# A minibinder interface with a histidine kinase

The target was a histidine kinase from Nitrobacteraceae.

Target sequence: MIVGRPISEICRELAISAQASHQTVLAQILRMASLEAAQSGVRYHDGDSSIQDRLVGTWDWDIANDRVYADSKFARLFGVNADLASRGTPLQDWLDAIHPDDIDDVTAAINRSLTTGQVFSREYRVVSHGDTHWVYARGKCTLDSSGKAVRFPGAIVDITREKIDDHHFSIVPT

Starting binder: PSRMDRVLEIVERSGLEEEQKEAFRELKEVFKRLAREYGIDSEVVDRIMGYLMVFIFGNPPDESVSGIRLLVRALREAYP

Structure prediction before any mutation:
């Protein structure tokens, strides 16, 4: 049939199908991916930097040495220097950016992941450069043979736009 | 190494199940082919891969695998 359908259309159709099958998280993720793919396909050269900054950061925490390695998107989101993030910086530098009302919940979830190997999955607020950002972060510890957490990799999505458009928005089902 | 390679490396080092890692590897290979053969913008690919990375962490292994493979099938169908 027609070759090369836009990826944004494929993601949008799959989001509709996932929603109809009650796969709410998948539907929301595909919907967000569709919107980003559509915007990138129409992107301009004129220096509209606000479009380029927002999607996904990654981290990898070396627990034994307490070094969080993160890409520049993640660092920018948390207000951490990108060069320091690439070389590894303590977890506390990242926790310092978490909204005061959210820090206890996030810390408890981190500890649960470290002790049980459970997935870390949280929506919370990050405060950086005077702005508040809603984020959705997921990760899963790597355990050694004794069951001790040694690495904690993950990914994070800025969902601020979604929260502004619909303040009831949540990726995580209630 | 490309951003796709780095994202996969993070998935490979994680505590995810092997089947989940395999599904994500399939996705990366499809996108790599699309970028090479169809000229799909690698930045778009990186963004979508990142969203799927967030999805694959935290969902039950069977749901994450089926969701990613649904996308892989759709991409292969649209870009034979």
């Amino acid at each position: 049939m027609i070759v090369g359908r836009p990826i944004s259309e494929i993601c949008r159709e799959l989001a509709i199908s996932a929603q109809a099958s009650h796969q709410t998280v998948l539907a929301q993720i595909l919907r967000m991916a569709s919107l980003e793919a559509a915007q990138s396909g129409v992107r301009y050269h004129d220096g509209d930097s606000s479009i380029q900054d927002r999607l996904v950061g990654t981290w990898d925490w070396d627990i034994a040495n307490d070094r969080v390695y993160a890409d520049s998107k993640f660092a920018r989101l948390f207000g951490v220097n990108a060069d320091l993030a690439s070389r590894g910086t303590p977890l506390q530098d990242w926790l310092d950016a978490i909204h005061p009302d959210d820090i206890d919940d996030v810390t408890a979830a981190i500890n649960r992941s470290l002790t049980t190997g459970q997935v870390f999955s949280r929506e919370y607020r990050v405060v950086s450069h005077g702005d508040t950002h809603w984020v959705y972060a997921r990760g899963k510890c790597t355990l050694d043979s004794s069951g001790k957490a040694v690495r904690f990799p993950g990914a994070i999505v800025d969902i601020t736009r979604e929260k502004i458009d619909d303040h009831h928005f949540s990726i995580v089902p209630t | 190494p490309s951003r796709m390679d780095r994202v996969l490396e993070i998935v490979e080092r994680s505590g995810l199940e092997e089947e989940q890692k395999e599904a994500f590897r399939e996705l990366k290979e499809v996108f790599k082919r699309l970028a090479r053969e169809y000229g799909i913008d690698s930045e778009v690919v990186d963004r979508i891969m990142g969203y799927l990375m967030v999805f694959i962490f935290g969902n039950p292994p069977d749901e994450s695998v089926s969701g990613i493979r649904l996308l892989v099938r759709a991409l292969r169908e649209a870009y034979p």

All structures and outcomes here were computed predictions, not measurements.

## Polar contacts on helices 1 and 3

The first mutant was Arg13→Tyr + Leu16→Asp. In binder helix 1, Arg13 formed a salt bridge with target Asp60 and a backbone hydrogen bond to target Thr142; loop residue Leu16 had no steady partner. Predicted affinity was severely compromised relative to the start, which remained the working design. The mutant could not be placed reliably, perhaps because it traded a salt bridge for extra negative charge.

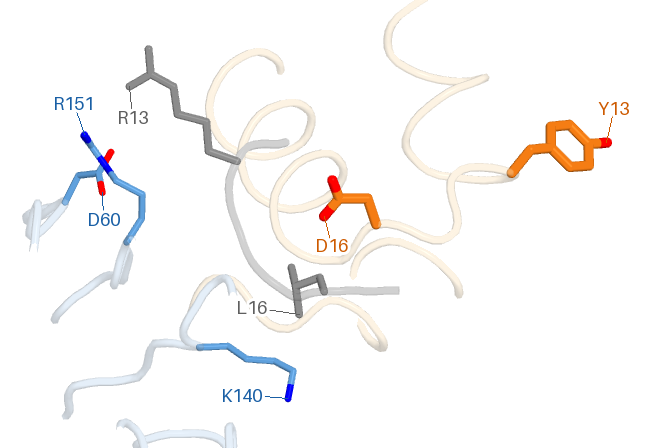
Arg13→Tyr + Leu16→Asp laid onto the earlier pose, with old side chains gray, new ones orange, and target Asp60, Lys140 and Arg151 blue. Only one of the repeated predictions is pictured each time, with dashes for its possible hydrogen bonds; the text goes by what most predictions agree on, which may be fewer bonds.

Arg47→Leu + Leu71→Glu changed a helix 3 arginine that hydrogen-bonded to target Ser40 and a helix 4 leucine resting against target Leu14. Once mutated, the binder was expected to grip far more loosely than the working design. No dependable pose emerged. Placing a charge against a hydrophobic residue was a plausible cost, although either mutation could have contributed.

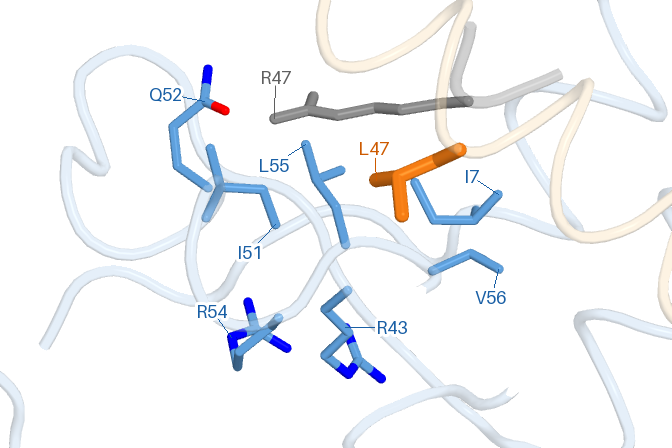
Arg47→Leu, with target Arg54, Leu55 and Val56.

## Helix 3 and the target's strands

In Val54→Leu + Ala78→Ile, the helix 3 valine lay among target Ile29, Tyr136, Arg138, Ala155 and Ile156, while the helix 4 alanine met target Ile10. The pair seemed to help predicted binding and became part of the working design. Leu54 contacted target Tyr136, Ala155 and Val157 and made a backbone hydrogen bond to Arg138; binder Ile78 kept the same partner. Leucine's longer reach probably suited this largely hydrophobic strand surface, though it was not tested alone.

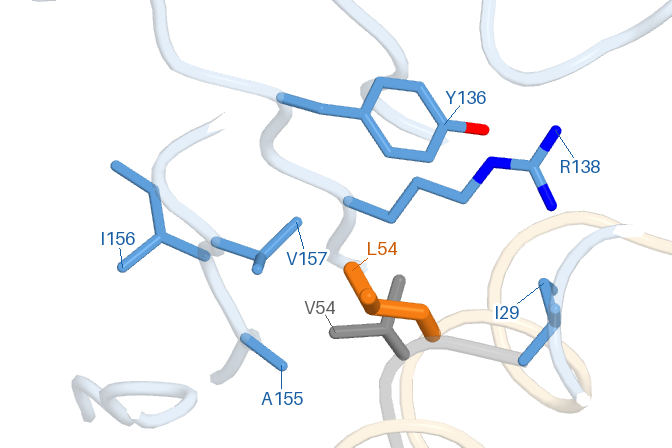
Val54→Leu, with target Tyr136, Arg138, Ala155 and Val157.

Met53→Ala + Ile78→Ala shortened a helix 3 methionine lying across target Thr58, Gly154 and Ala155, and restored the alanine beside target Ile10. Predicted affinity improved, and both mutations were carried forward. Ala53 only grazed target Ala155, Ala78 still met target Ile10, and binder Phe55 gained a backbone hydrogen bond to target Arg138. Less bulk may have let helix 3 settle against the strands.

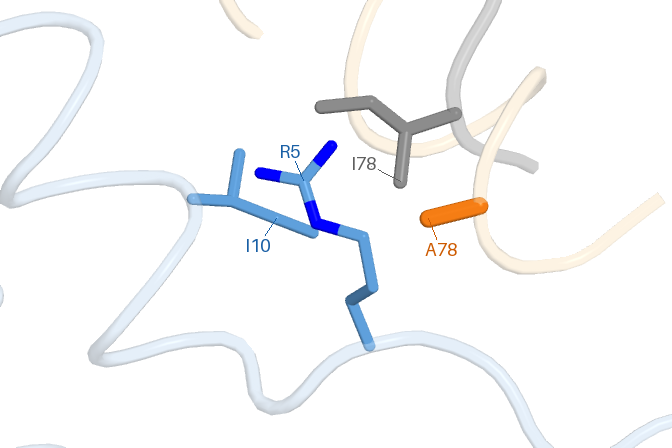
Ile78→Ala, with target Arg5 and Ile10.

## Around the target's N-terminal region

Leu34→Ala + Asp41→Val altered a helix 2 contact with target Ile7 and a loop residue that brushed target Ser40. With both changes, the modelled grip was about as tight as before, and the working design stayed. Neither new residue held a steady contact, but binder Phe31 and Ile48 now met target Ile7, possibly compensating for the leucine.

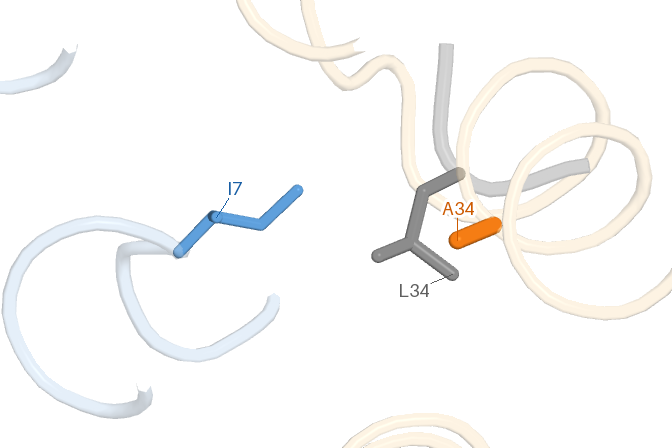
Leu34→Ala, with target Ile7.

In Val44→Thr + Ala53→Met, the helix 3 valine had touched target Ala37 and Ser40, and the alanine had skimmed target Ala155. The pair seemed to hurt predicted binding and was dropped. Thr44 hydrogen-bonded to target Ser40 and Met53 regained target Thr58, but binder Ile48 lost target Ala33. Added contacts were thus no guarantee of improvement. Both comparisons at position 53 favored the design with alanine, although neither isolated it.

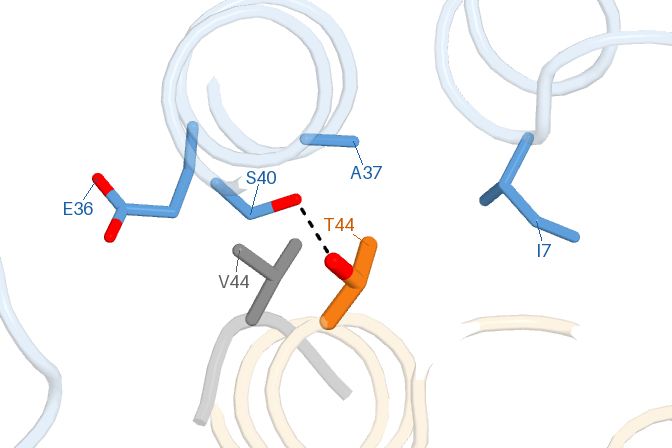
Val44→Thr, with target Glu36, Ala37 and Ser40.

Leu16→Lys + Tyr79→Arg changed two loop residues. Leu16 lightly touched target Lys140, while Tyr79 lay against target Gly4 and Arg5 and hydrogen-bonded to the latter's backbone. Predicted affinity fell far below that of the working design. The binder's placement became uncertain, possibly because each new positive charge would have faced a positive target residue.

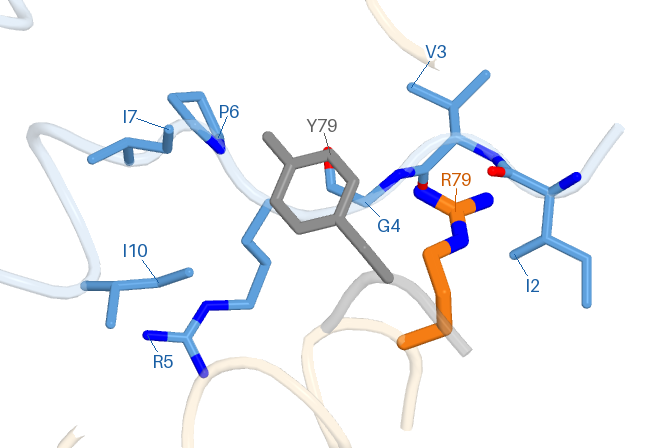
Tyr79→Arg laid onto the earlier pose, with target Gly4, Arg5 and Ile7.

## The binder's interface glycines

Gly58→Trp + Leu75→Met replaced a glycine at the end of helix 3, just touching target Val119 and Arg138, and a helix 4 leucine grazing target Ile7 and Ile10. Once these were made, the expected grip was far looser than the working design's. No trustworthy complex resulted. Tryptophan may have been too large for the space beside the strands.

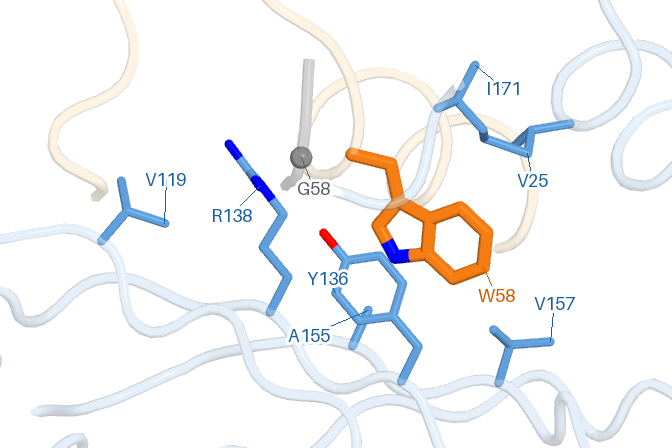
Gly58→Trp, with target Val25, Val119 and Arg138.

In Gly15→Lys + Leu34→Phe, the loop glycine had made backbone hydrogen bonds with target Cys141 and Thr142, and the leucine had met target Ile7. This mutant seemed to hurt predicted binding greatly and was set aside. Its pose was unresolved. Glycine permits backbone angles that other residues resist, which may have been necessary for those bonds.

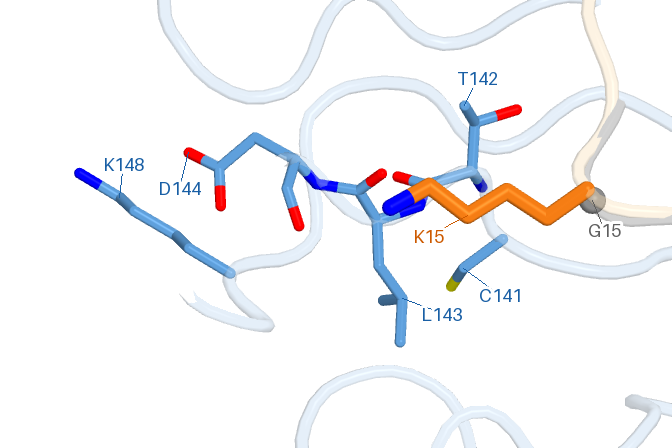
Gly15→Lys laid onto the earlier pose, with target Cys141, Thr142 and Lys148.

## The middle of helix 3

Arg47→Asn + Leu52→Phe lay within helix 3. Arg47 formed a salt bridge with target Glu36 but sat near the like charge of target Lys73; Leu52 scarcely reached target Ile29. Predicted affinity improved greatly, and this mutant became the working design. Asn47 hydrogen-bonded to target Glu36, while Phe52 spread across target Leu26, Ile29 and Leu30. The neutral amide probably preserved a polar contact without repulsion, and the ring probably covered more hydrophobic surface. Their contributions could not be separated.

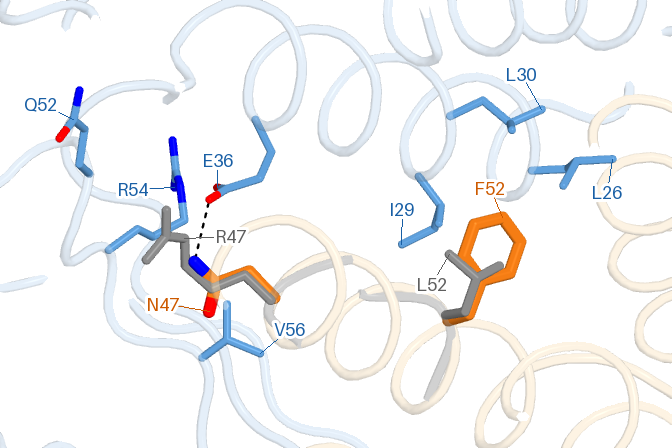
Arg47→Asn + Leu52→Phe, with target Leu26, Ile29, Leu30 and Glu36.

Ile10→His + Tyr51→Pro replaced a helix 1 isoleucine contacting target Thr58 and Asp60, and a tyrosine that lay among target Met32, Ala33, Val56 and Val157 while hydrogen-bonding to Glu36 and Arg54. The mutated binder was predicted to hold far more loosely than the new working design. His10 bonded to the backbone of target Trp59, but Pro51 lacked the tyrosine's hydrogen bonds. Proline, having no backbone NH, probably also strained helix 3.

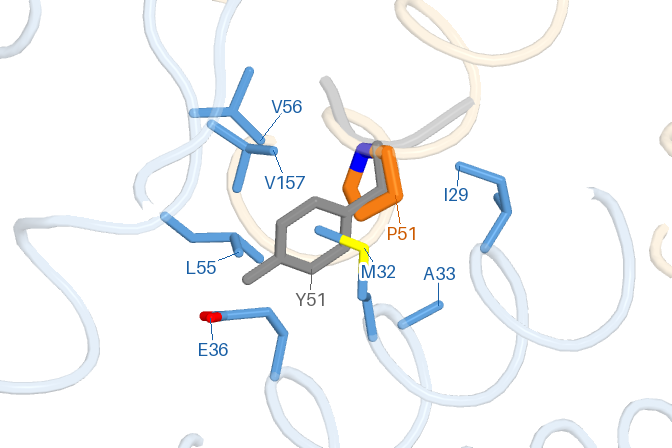
Tyr51→Pro, with target Met32, Ala33, Glu36 and Leu55.

In Leu54→Pro + Ala78→Leu, the leucine had nestled against target strand residues Tyr136 to Arg138 and Ala155 to Val157, while the alanine brushed target Gly4, Arg5 and Ile10. The pair seemed very harmful to predicted binding and was not kept. No reliable arrangement was found. Proline was the likelier cause, since it disrupts helices and an earlier working design had accommodated isoleucine at position 78.

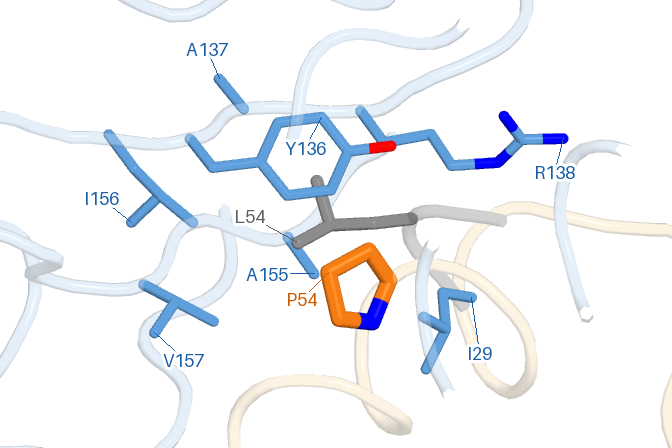
Leu54→Pro, with target Tyr136, Arg138, Ala155 and Val157.

## The end of helix 3 and the loops

Leu34→Phe + Gly58→Ile changed residues in light contact with the target, the first at Ile7 and the second at Val119 and Arg138. Computed affinity was severely compromised against the working design. Phe34 met target Ile7, and Ile58 met target Val25 and Arg138, but binder Asn59 lost its hydrogen bond to that arginine. As with tryptophan, bulk at position 58 may have displaced neighboring contacts.

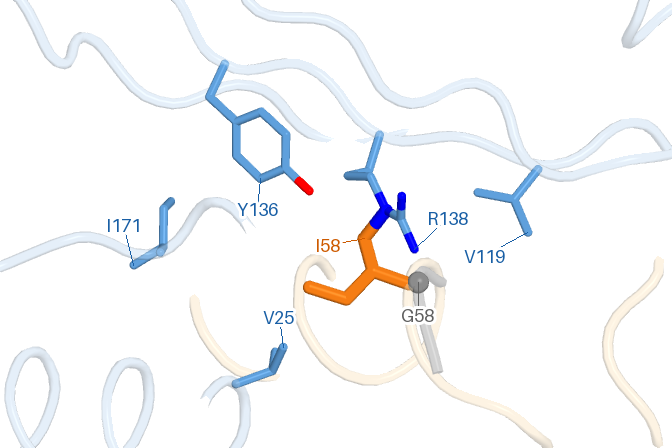
Gly58→Ile, with target Val25, Val119 and Arg138.

Leu34→Glu + Phe57→Gly replaced the leucine skimming target Ile7 and a helix 3 ring covering target Arg138, Gly139, Lys140 and Gly154. With these mutations, the expected grip was far weaker than the working design's, and no clear pose remained. Target glycines leave a flat surface suited to an aromatic ring, so losing Phe57 probably left that patch uncovered.

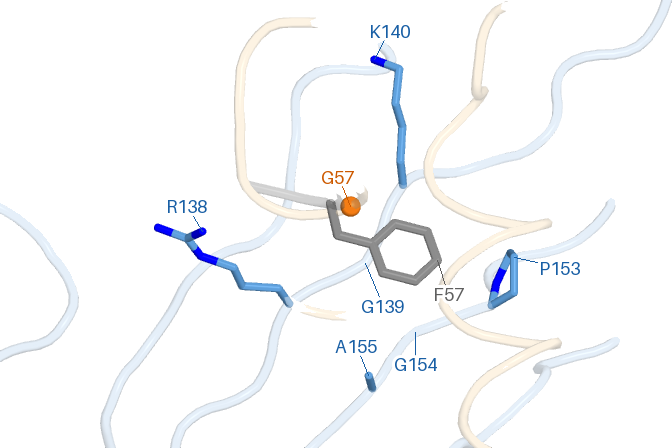
Phe57→Gly laid onto the earlier pose, with target Arg138, Gly139, Lys140 and Gly154.

Ser14→Tyr + Asn59→Leu involved two loops. Ser14 grazed target Lys140, Thr142 and Pro153, and Asn59 hydrogen-bonded to target Arg138. Predicted binding seemed to suffer greatly, so the working design stayed. Tyr14 bonded to target Asp60 and Leu59 reached target Val25, but the bond from position 59 disappeared, as did binder Arg13's bond to target Thr142. The new contacts apparently could not replace the old ones.

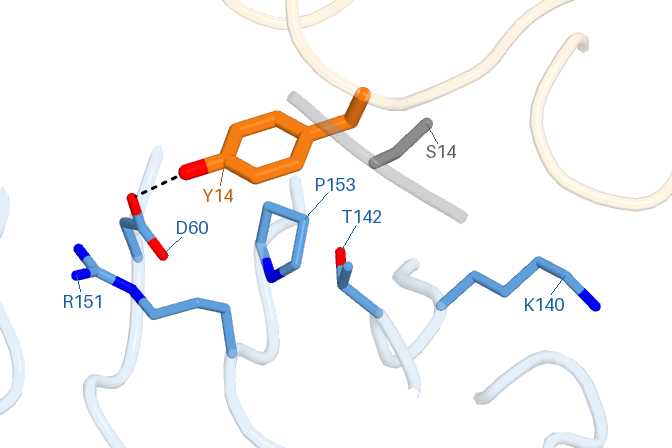
Ser14→Tyr, with target Asp60, Thr142 and Pro153.

## Nonpolar contacts on helices 1 and 4

Ile10→Glu + Leu34→Lys changed the isoleucine against target Thr58 and Asp60 and the leucine beside target Ile7. Predicted affinity dropped sharply from the working design's. Glu10 touched target Pro153 but sat near target Asp60, suggesting charge repulsion. Lys34 remained in only marginal contact with target Ile7.

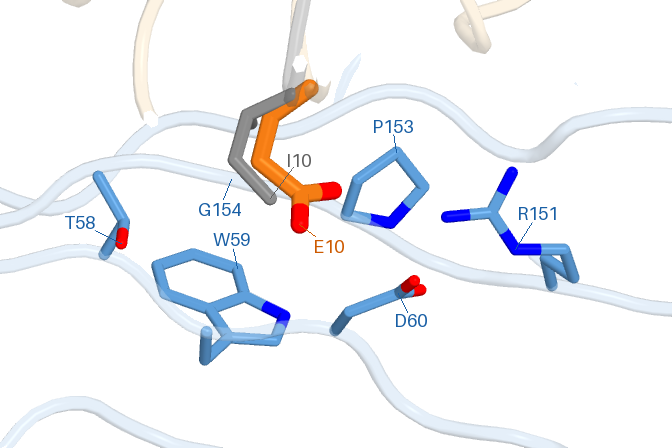
Ile10→Glu, with target Thr58, Asp60 and Pro153.

Ile10→Ala + Tyr51→Arg altered the same isoleucine and the tyrosine spanning the target's helix and strands. Once both were made, the binder was expected to grip far more loosely than the working design. Ala10 retained only target Thr58, while Arg51 touched target Met32 and formed a salt bridge with Glu36. That charge pair probably could not repay the packing lost at both positions.

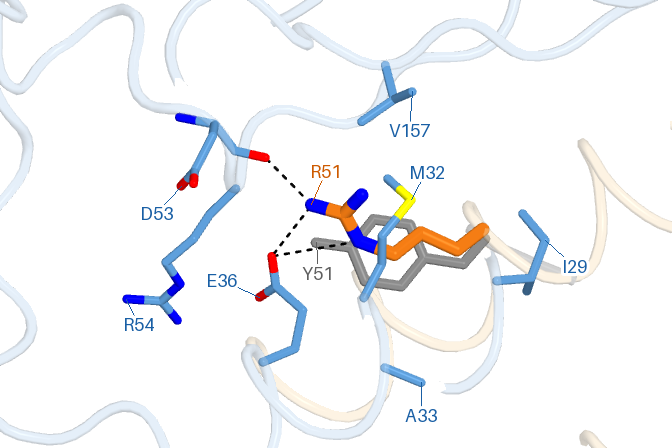
Tyr51→Arg, with target Met32, Glu36, Arg54 and Val157.

In Val7→Leu + Leu71→Val, the helix 1 valine had just reached target Thr58, and the helix 4 leucine had rested on target Leu14. The pair seemed neutral for predicted binding and was not adopted. Leu7 brushed target Val56 and Thr58, and Val71 brushed target Leu14 and Leu30. Unlike the earlier glutamate, valine kept position 71 hydrophobic, which may explain the tolerance.

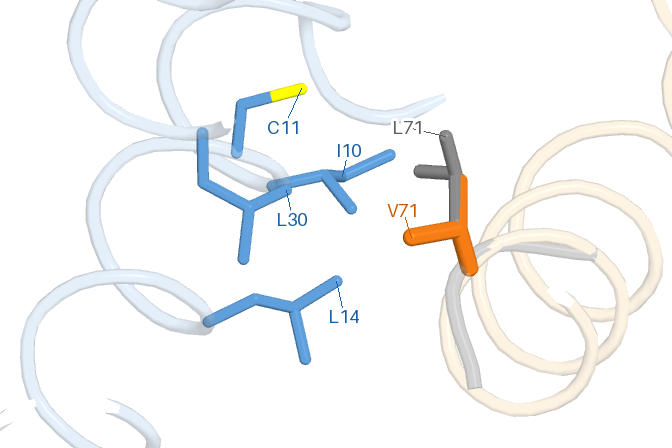
Leu71→Val, with target Leu14 and Leu30.

## The interface as a whole

The best design overall carried Arg47→Asn + Leu52→Phe + Met53→Ala + Val54→Leu, all in helix 3. It was predicted to bind far better than the start, and its interface was modelled with confidence.

Final binder: PSRMDRVLEIVERSGLEEEQKEAFRELKEVFKRLAREYGIDSEVVDNIMGYFALFIFGNPPDESVSGIRLLVRALREAYP

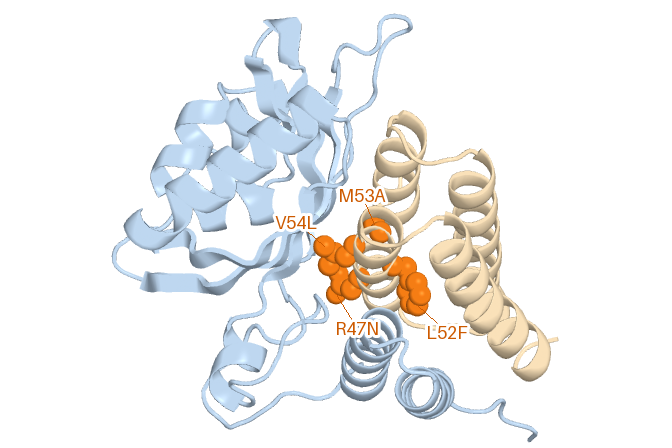
The final complex, with the target pale blue, the binder pale orange, and side chains that differ from the start as orange spheres.

The predictions favored a binder whose helix 3 carried the interface: aromatic Tyr51 for combined packing and hydrogen bonding, Phe52 against the target's hydrophobic helix, and Leu54 and Phe57 over its strands. Small residues were preferred at binder positions 53 and 58, and a neutral polar one at 47, beside target Glu36. Around this core, the favored designs kept hydrophobic side chains at 10 and 71, the Arg13 salt bridge, and hydrogen bonds from Gly15, Asn59 and Tyr79.

The predictions disfavored designs with proline in helix 3, bulk in place of the interface glycines, lost aromatic rings, or new charges beside like charges or hydrophobic patches. Because every mutant carried two mutations, these preferences for individual positions remained inferences.